# Redesigning a nanobody against a Paracoccus AsnC-family regulator

Our target was an AsnC-family transcriptional regulator from Paracoccus.

Target sequence: MRPVFVQFRCTPGKTYEVAEAIYDREIVSELYSTSGEYDLMAKIYVPDDQDVGKFLSESLFDIPDIRRTLTTMTFKAF

Starting nanobody, numbered sequentially along the chain: EVQLVESGGGLVQAGGSLRLSCVASGIDIEDHVLAWYRQPPGNERDWVATIYGDKTKYADSVKGRFTVSRDNAKNTLYLQMNSLEPEDTATYYCWDRQNEIWGQGTLVTVSS

Co-folded model of the target and the binder:
């Protein structure tokens, strides 16, 4: 398991519905609403033997109010 | 640069069928979450269907009548629309979630 950080931009007015849907996928260790260009930030655990892009797409494709994502990979915890 | 270009819209009688195409460039469609939306005249864009790989999901209003599919060799997304109703009249857009890019749209008019 390795952590990645994902920011989500949501359909206006739908941020809490999207947050609930993402949370219900049981892949998120932390989920926050944020200011700026994105509406949500998640810390998501990805299995070490899976492609991050494929894992995230398969887990989240059916949440239509996710309008944009930005995935930040990590290399080292300090 | 990512571009999406829709085609196949037109005038069709109620009960008829139509297939829309969305040709993508700058992405491999098999790696992206892609969707169809529609905007009825004077209304907001409504979600129609989403595809990722072999996984699909449909809005309740079109389930059983519309089928989304892709041809990876042609980098093209399709929307097969059957049993069309006047309420399906809209401009249809394809959309790429990862880049948040829309096509220009293709108009579908369903006459009674």
């Amino acid at each position: 398991m390795r952590p990645v950080f994902v920011q989500f931009r949501c359909t206006p007015g739908k941020t809490y519905e999207v947050a609930e849907a993402i949370y219900d996928r049981e892949i998120v260790s932390e989920l926050y609403s944020t200011s700026g260009e994105y509406d949500l930030m998640a810390k998501i655990y990805v299995p070490d033997d899976q492609d991050v892009g494929k894992f995230l797409s398969e887990s989240l494709f059916d949440i239509p109010d996710i309008r944009r994502t930005l995935t930040t990979m990590t290399f080292k915890a300090f | 640069e990512v571009q999406l270009v829709e085609s196949g819209g037109g005038l069709v009688q109620a009960g008829g069928s139509l297939r829309l195409s969305c040709v993508a460039s700058g992405i491999d469609i098999e790696d992206h979450v892609l969707a169809w939306y529609r905007q009825p005249p004077g209304n907001e864009r409504d979600w129609v269907a989403t595809i990722y790989g072999d996984k699909t999901k449909y809005a309740d209003s079109v389930k059983g009548r519309f089928t989304v599919s892709r041809d990876n060799a042609k980098n093209t997304l399709y929307l097969q629309m059957n049993s069309l109703e006047p309420e399906d009249t809209a401009t249809y857009y394809c959309w790429d979630r990862q880049n948040e890019i829309w096509g220009q749209g293709t108009l579908v008019t369903v006459s009674s």

Every structure and outcome here was computed, and none was checked by experiment.

## 1. Y52D and W95S

The binder with Y52D and W95S was predicted to fall far short of the starting design, our first template. Y52, in CDR2, had rested against the target's S57, E58 and F61, and W95, in CDR3, against its R67. The variant had no reliable pose. Removing two aromatic rings probably cost packing, but we could not divide the blame.

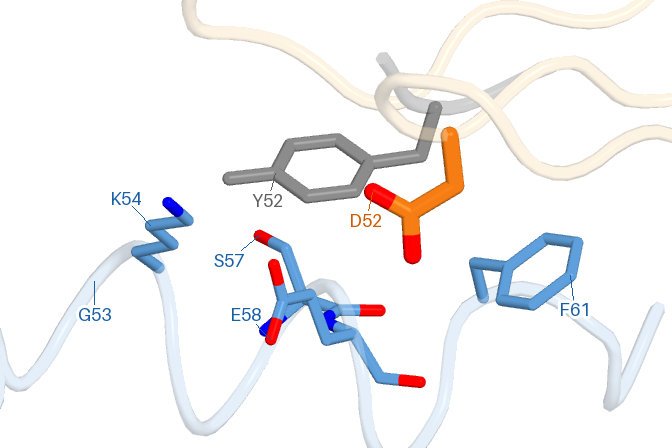
Y52D laid onto the earlier pose near target S57, E58 and F61, with the old side chain gray, the new one orange and target residues blue. In every panel, a dashed line is a polar contact in that particular model; the text follows the consensus of the predictions, so the two can differ.

## 2. I29V

I29V was expected to leave affinity intact. Neither side chain made steady contact with the target from this CDR1 position, so trimming a methyl group presumably mattered little. We kept the template.

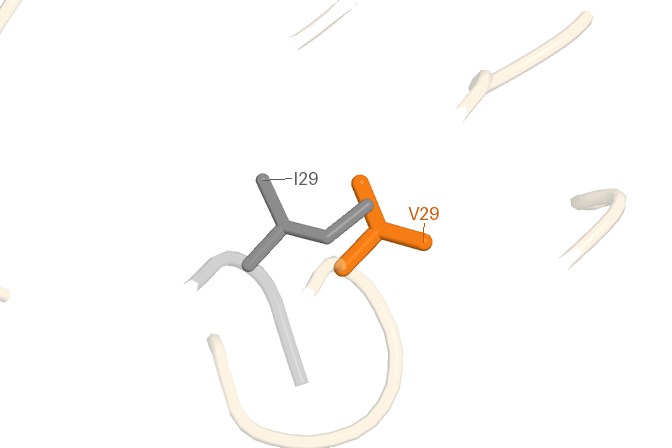
I29V, with no target residue close enough to draw.

## 3. Y52D and K55Y

With Y52D and K55Y, the binder was predicted to bind far less avidly. Both original CDR2 residues had touched the target's E58 and F61, and the variant found no dependable pose. Adding an acid and removing a base beside that glutamate may have been unfavorable, and the new tyrosine offered no rescue.

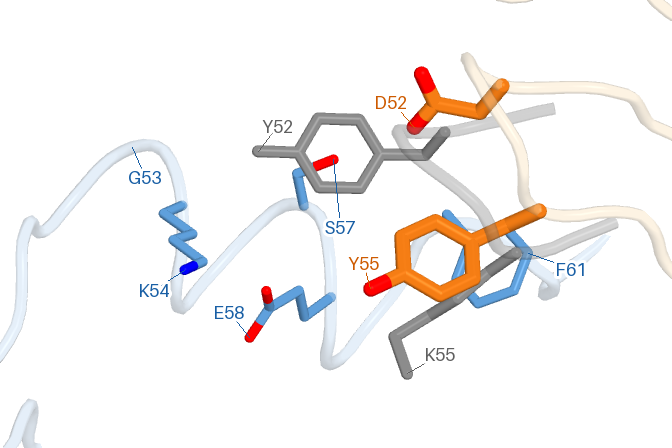
Y52D and K55Y near target S57, E58 and F61.

## 4. R97Q

R97Q was a probable impairment. In CDR3, R97 had hydrogen-bonded to the target backbone at L60, F61, I63 and I66. Glutamine is shorter, neutral and has fewer donors, and it gave no trustworthy pose. This template seemed to rely on the arginine's reach.

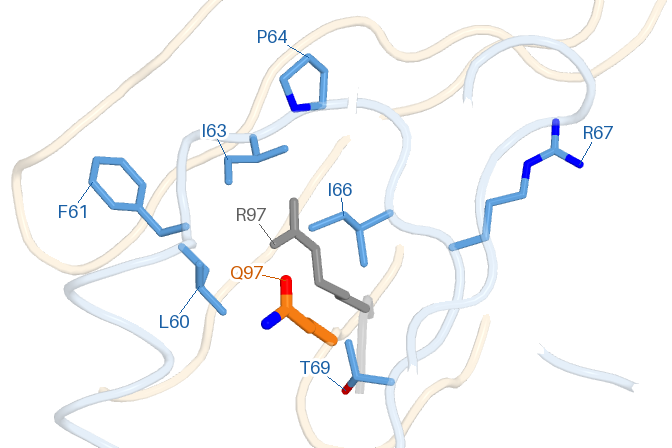
R97Q near target L60, F61, I63 and I66.

## 5. K57N and E100R

The binder with K57N and E100R was predicted to underperform the template badly. Its K57 had touched the target's D62, while E100, in CDR3, had formed a salt bridge with target R9 and lain against R67 and R68. No convincing pose remained. Placing an arginine among arginines was a plausible cause, though K57N may have contributed.

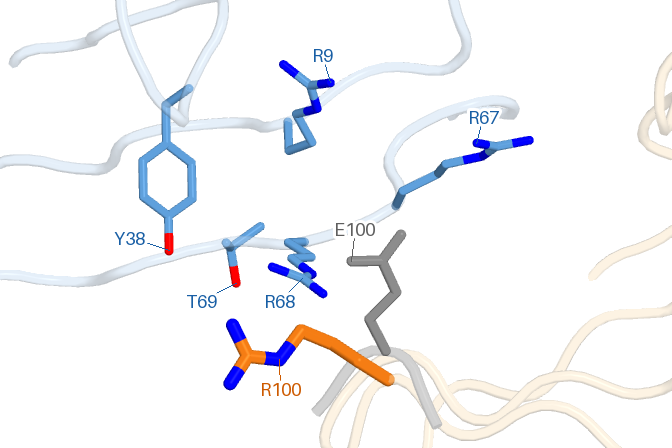
E100R near target R9, R67 and R68.

## 6. V33I

V33I was expected to raise affinity. Like valine, isoleucine at this CDR1 position packed against the target's S57 and F61, and its extra carbon may have filled the space better. Although the binder's Q98 lost its hydrogen bond to target S57, this variant became the template.

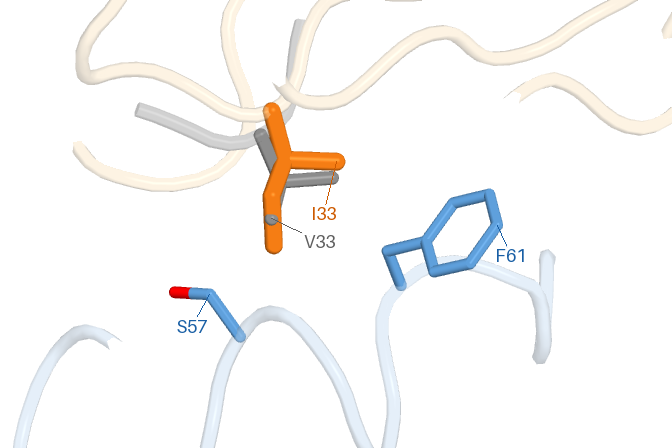
V33I beside target S57 and F61.

## 7. T50A and K57G

With T50A and K57G, both in CDR2, the binder was predicted to bind more avidly. Alanine kept threonine's contact with target F61. Glycine only grazed F61 and D62, while the binder's framework W47 gained contact with D62.

Binder Y37 lost its hydrogen bond to the target's P64 backbone, and R97 lost those to L60 and I63. Smaller side chains may have let the surfaces settle differently. We carried both substitutions forward.

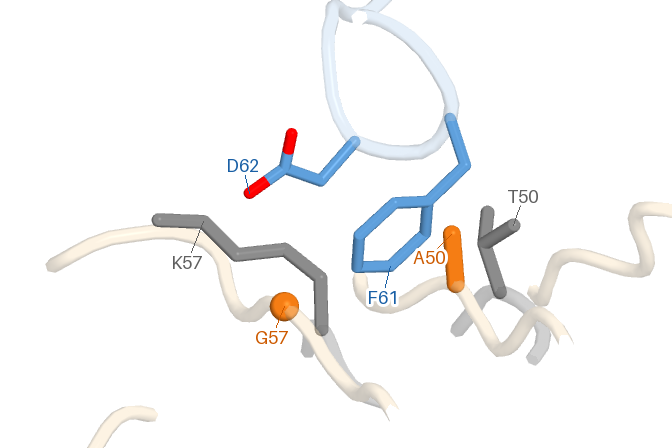
T50A and K57G near target F61 and D62.

## 8. W95A and E100W

W95A with E100W was a probable severe impairment. Alanine lost the tryptophan's contact with target R67. The new W100 touched I66 and R67 and hydrogen-bonded to the R67 backbone, but gave up the template's salt bridges to R9 and R68. Hydrogen bonds regained by binder Y37 and R97 apparently did not compensate. Either substitution could have done the damage.

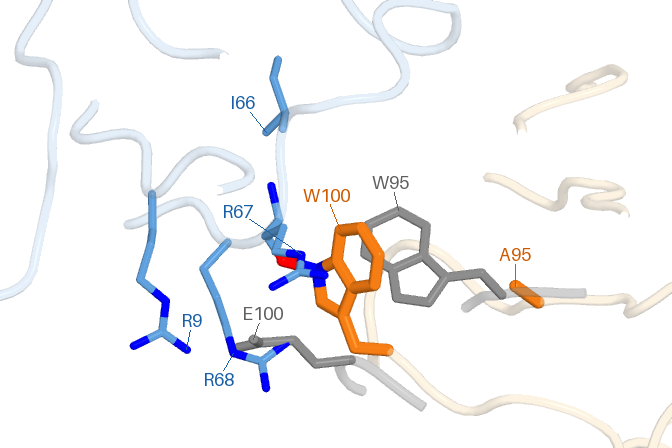
W95A and E100W near target R9, I66, R67 and R68.

## 9. R97P

The binder with R97P was predicted to trail the template by a wide margin. By now R97 hydrogen-bonded only to the target's F61 backbone and touched I66. Proline yielded no reliable pose. Its ring restricts the main chain and removes the amide hydrogen, so it may have distorted CDR3.

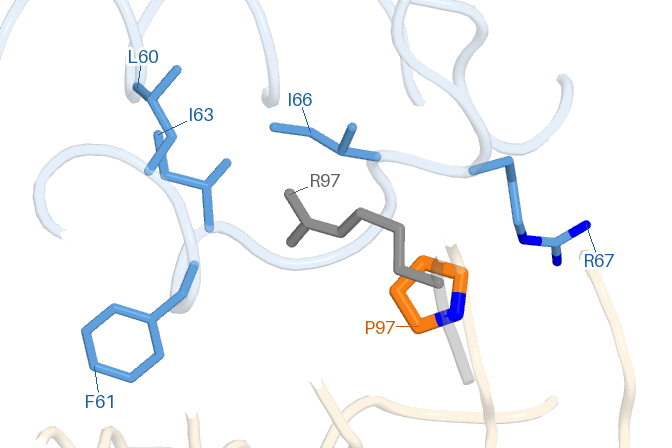
R97P laid onto the earlier pose near target F61, I63 and I66.

## 10. E100W

E100W alone was expected to lower affinity sharply. Tryptophan again lay against target R67 and hydrogen-bonded to its backbone, and again the salt bridges to R9 and R68 vanished. Since the binder kept W95, this substitution was enough for a large loss. The basic patch appeared to prefer an opposite charge over a big ring.

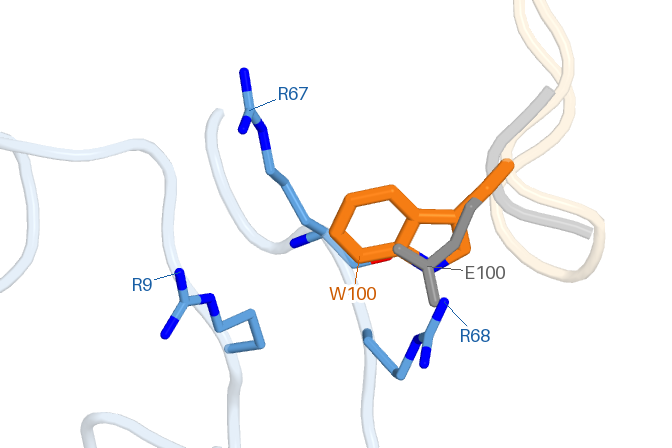
E100W near target R9, R67 and R68.

## 11. R97Q

With R97Q, the binder was predicted to bind more avidly this time, and it became the template. Glutamine gave up the hydrogen bond to the target's F61 backbone and only brushed I66, R67 and T69, so the contacts did not explain the gain.

Why the reversal from round 4? The template had since acquired I33, A50 and G57, and its arginine had lost most of its hydrogen bonds. Perhaps a positive charge near target R67 was no longer worth keeping.

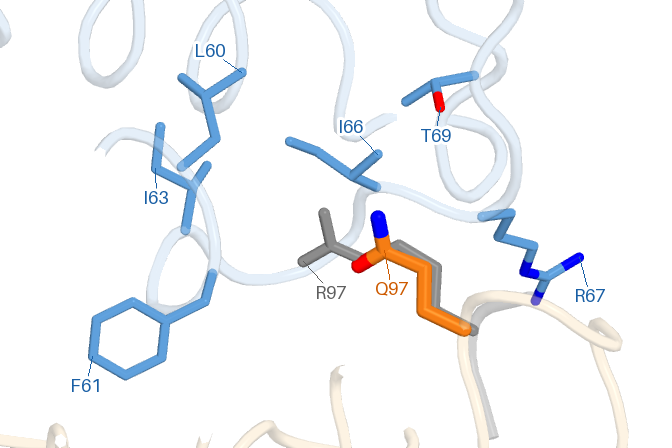
R97Q near target F61, I66, R67 and T69.

## 12. Y52K

Y52K was a probable large impairment. Lysine still touched the target's S57 and F61 but lost contact with E58, despite their opposite charges. A flexible chain was presumably a poor replacement for tyrosine's broad, flat ring.

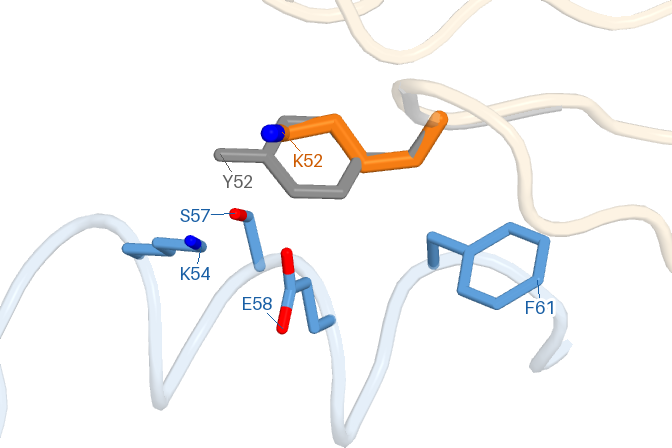
Y52K near target S57, E58 and F61.

## 13. I33V

The binder with I33V was predicted to underperform the template. Valine kept contact with target F61 but no longer reached S57. This reversion agreed with round 6 and suggested that the larger side chain fitted better.

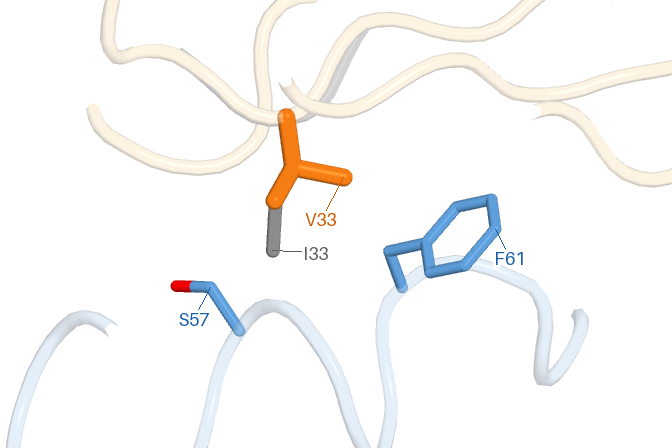
I33V beside target S57 and F61.

## 14. A50T

A50T was expected to lower affinity. Both residues touched target F61, so the contacts alone gave no reason. Threonine's branch or hydroxyl may have sat awkwardly against the ring. This reversion showed that alanine was favored in its own right, while the contribution of binder G57 remained untested.

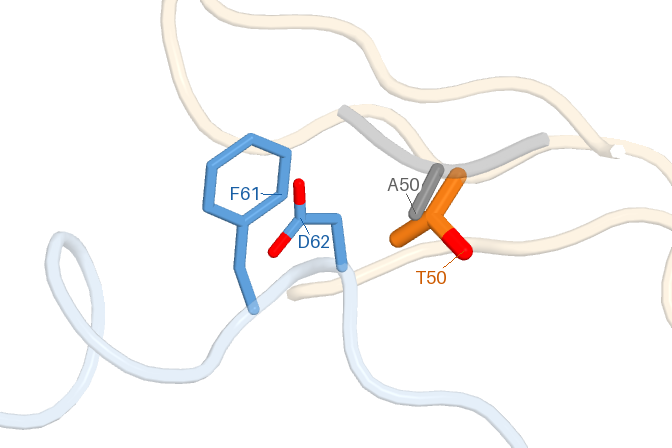
A50T near target F61 and D62.

## 15. Y52E

With Y52E, the binder was predicted to bind much less avidly. Tyrosine's contacts with the target's S57, E58 and F61 gave way to an uncertain pose. Repulsion from E58 was possible, but lysine had also fared badly, so the missing ring was the likelier common cause.

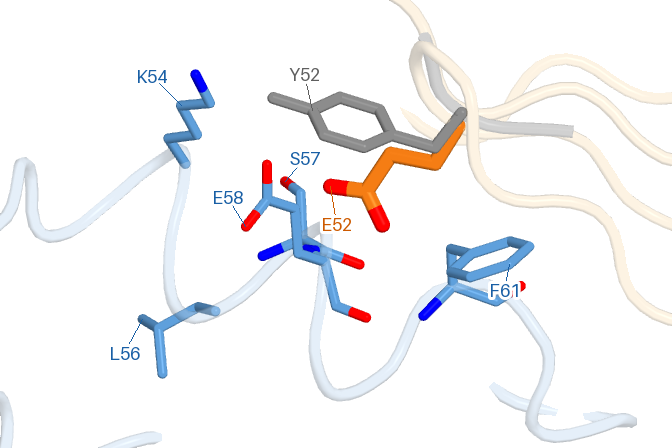
Y52E laid onto the earlier pose near target S57, E58 and F61.

## 16. A50L

A50L was a probable major impairment. Alanine had fitted against target F61, whereas leucine produced no dependable pose. Together with threonine, this suggested a tight space where even a hydrophobic side chain could be too large.

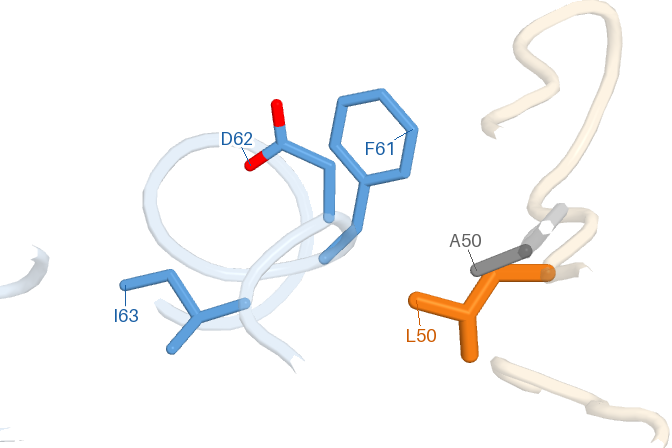
A50L near target F61, D62 and I63.

## What the target wanted

The best design came from round 11 and carried V33I, T50A, K57G and R97Q. It was predicted to bind far better than the start, with moderate confidence in its modelled interface.

Final sequence: EVQLVESGGGLVQAGGSLRLSCVASGIDIEDHILAWYRQPPGNERDWVAAIYGDKTGYADSVKGRFTVSRDNAKNTLYLQMNSLEPEDTATYYCWDQQNEIWGQGTLVTVSS

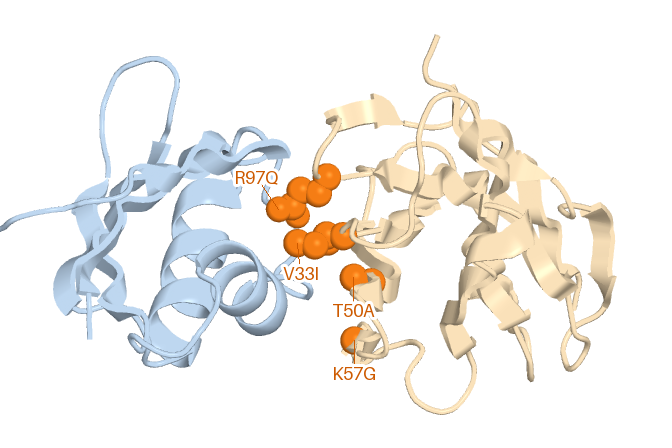
The final complex, with the target pale blue, the binder pale orange and side chains that differ from the start as orange spheres.

The predictions favored a close fit around the target's F61 and neighboring S57 and E58. On the binder, that meant isoleucine at 33, a small alanine at 50 and tyrosine's ring at 52, with K55 alongside. They also favored an acid at binder position 100 to pair with target R9 and R68, while W95 lay against R67.

The framework contributed contacts that we never varied. W47 rested on the target's D62 and P64, Y37 hydrogen-bonded to its D65 backbone, and E44 formed a salt bridge with its K14.

The predictions argued against charged replacements for binder Y52, bulk at 50, proline at 97 and giving up the acid at 100. They favored glutamine at 97 only after the other changes were in place, so a rejected substitution could deserve another try on a new template.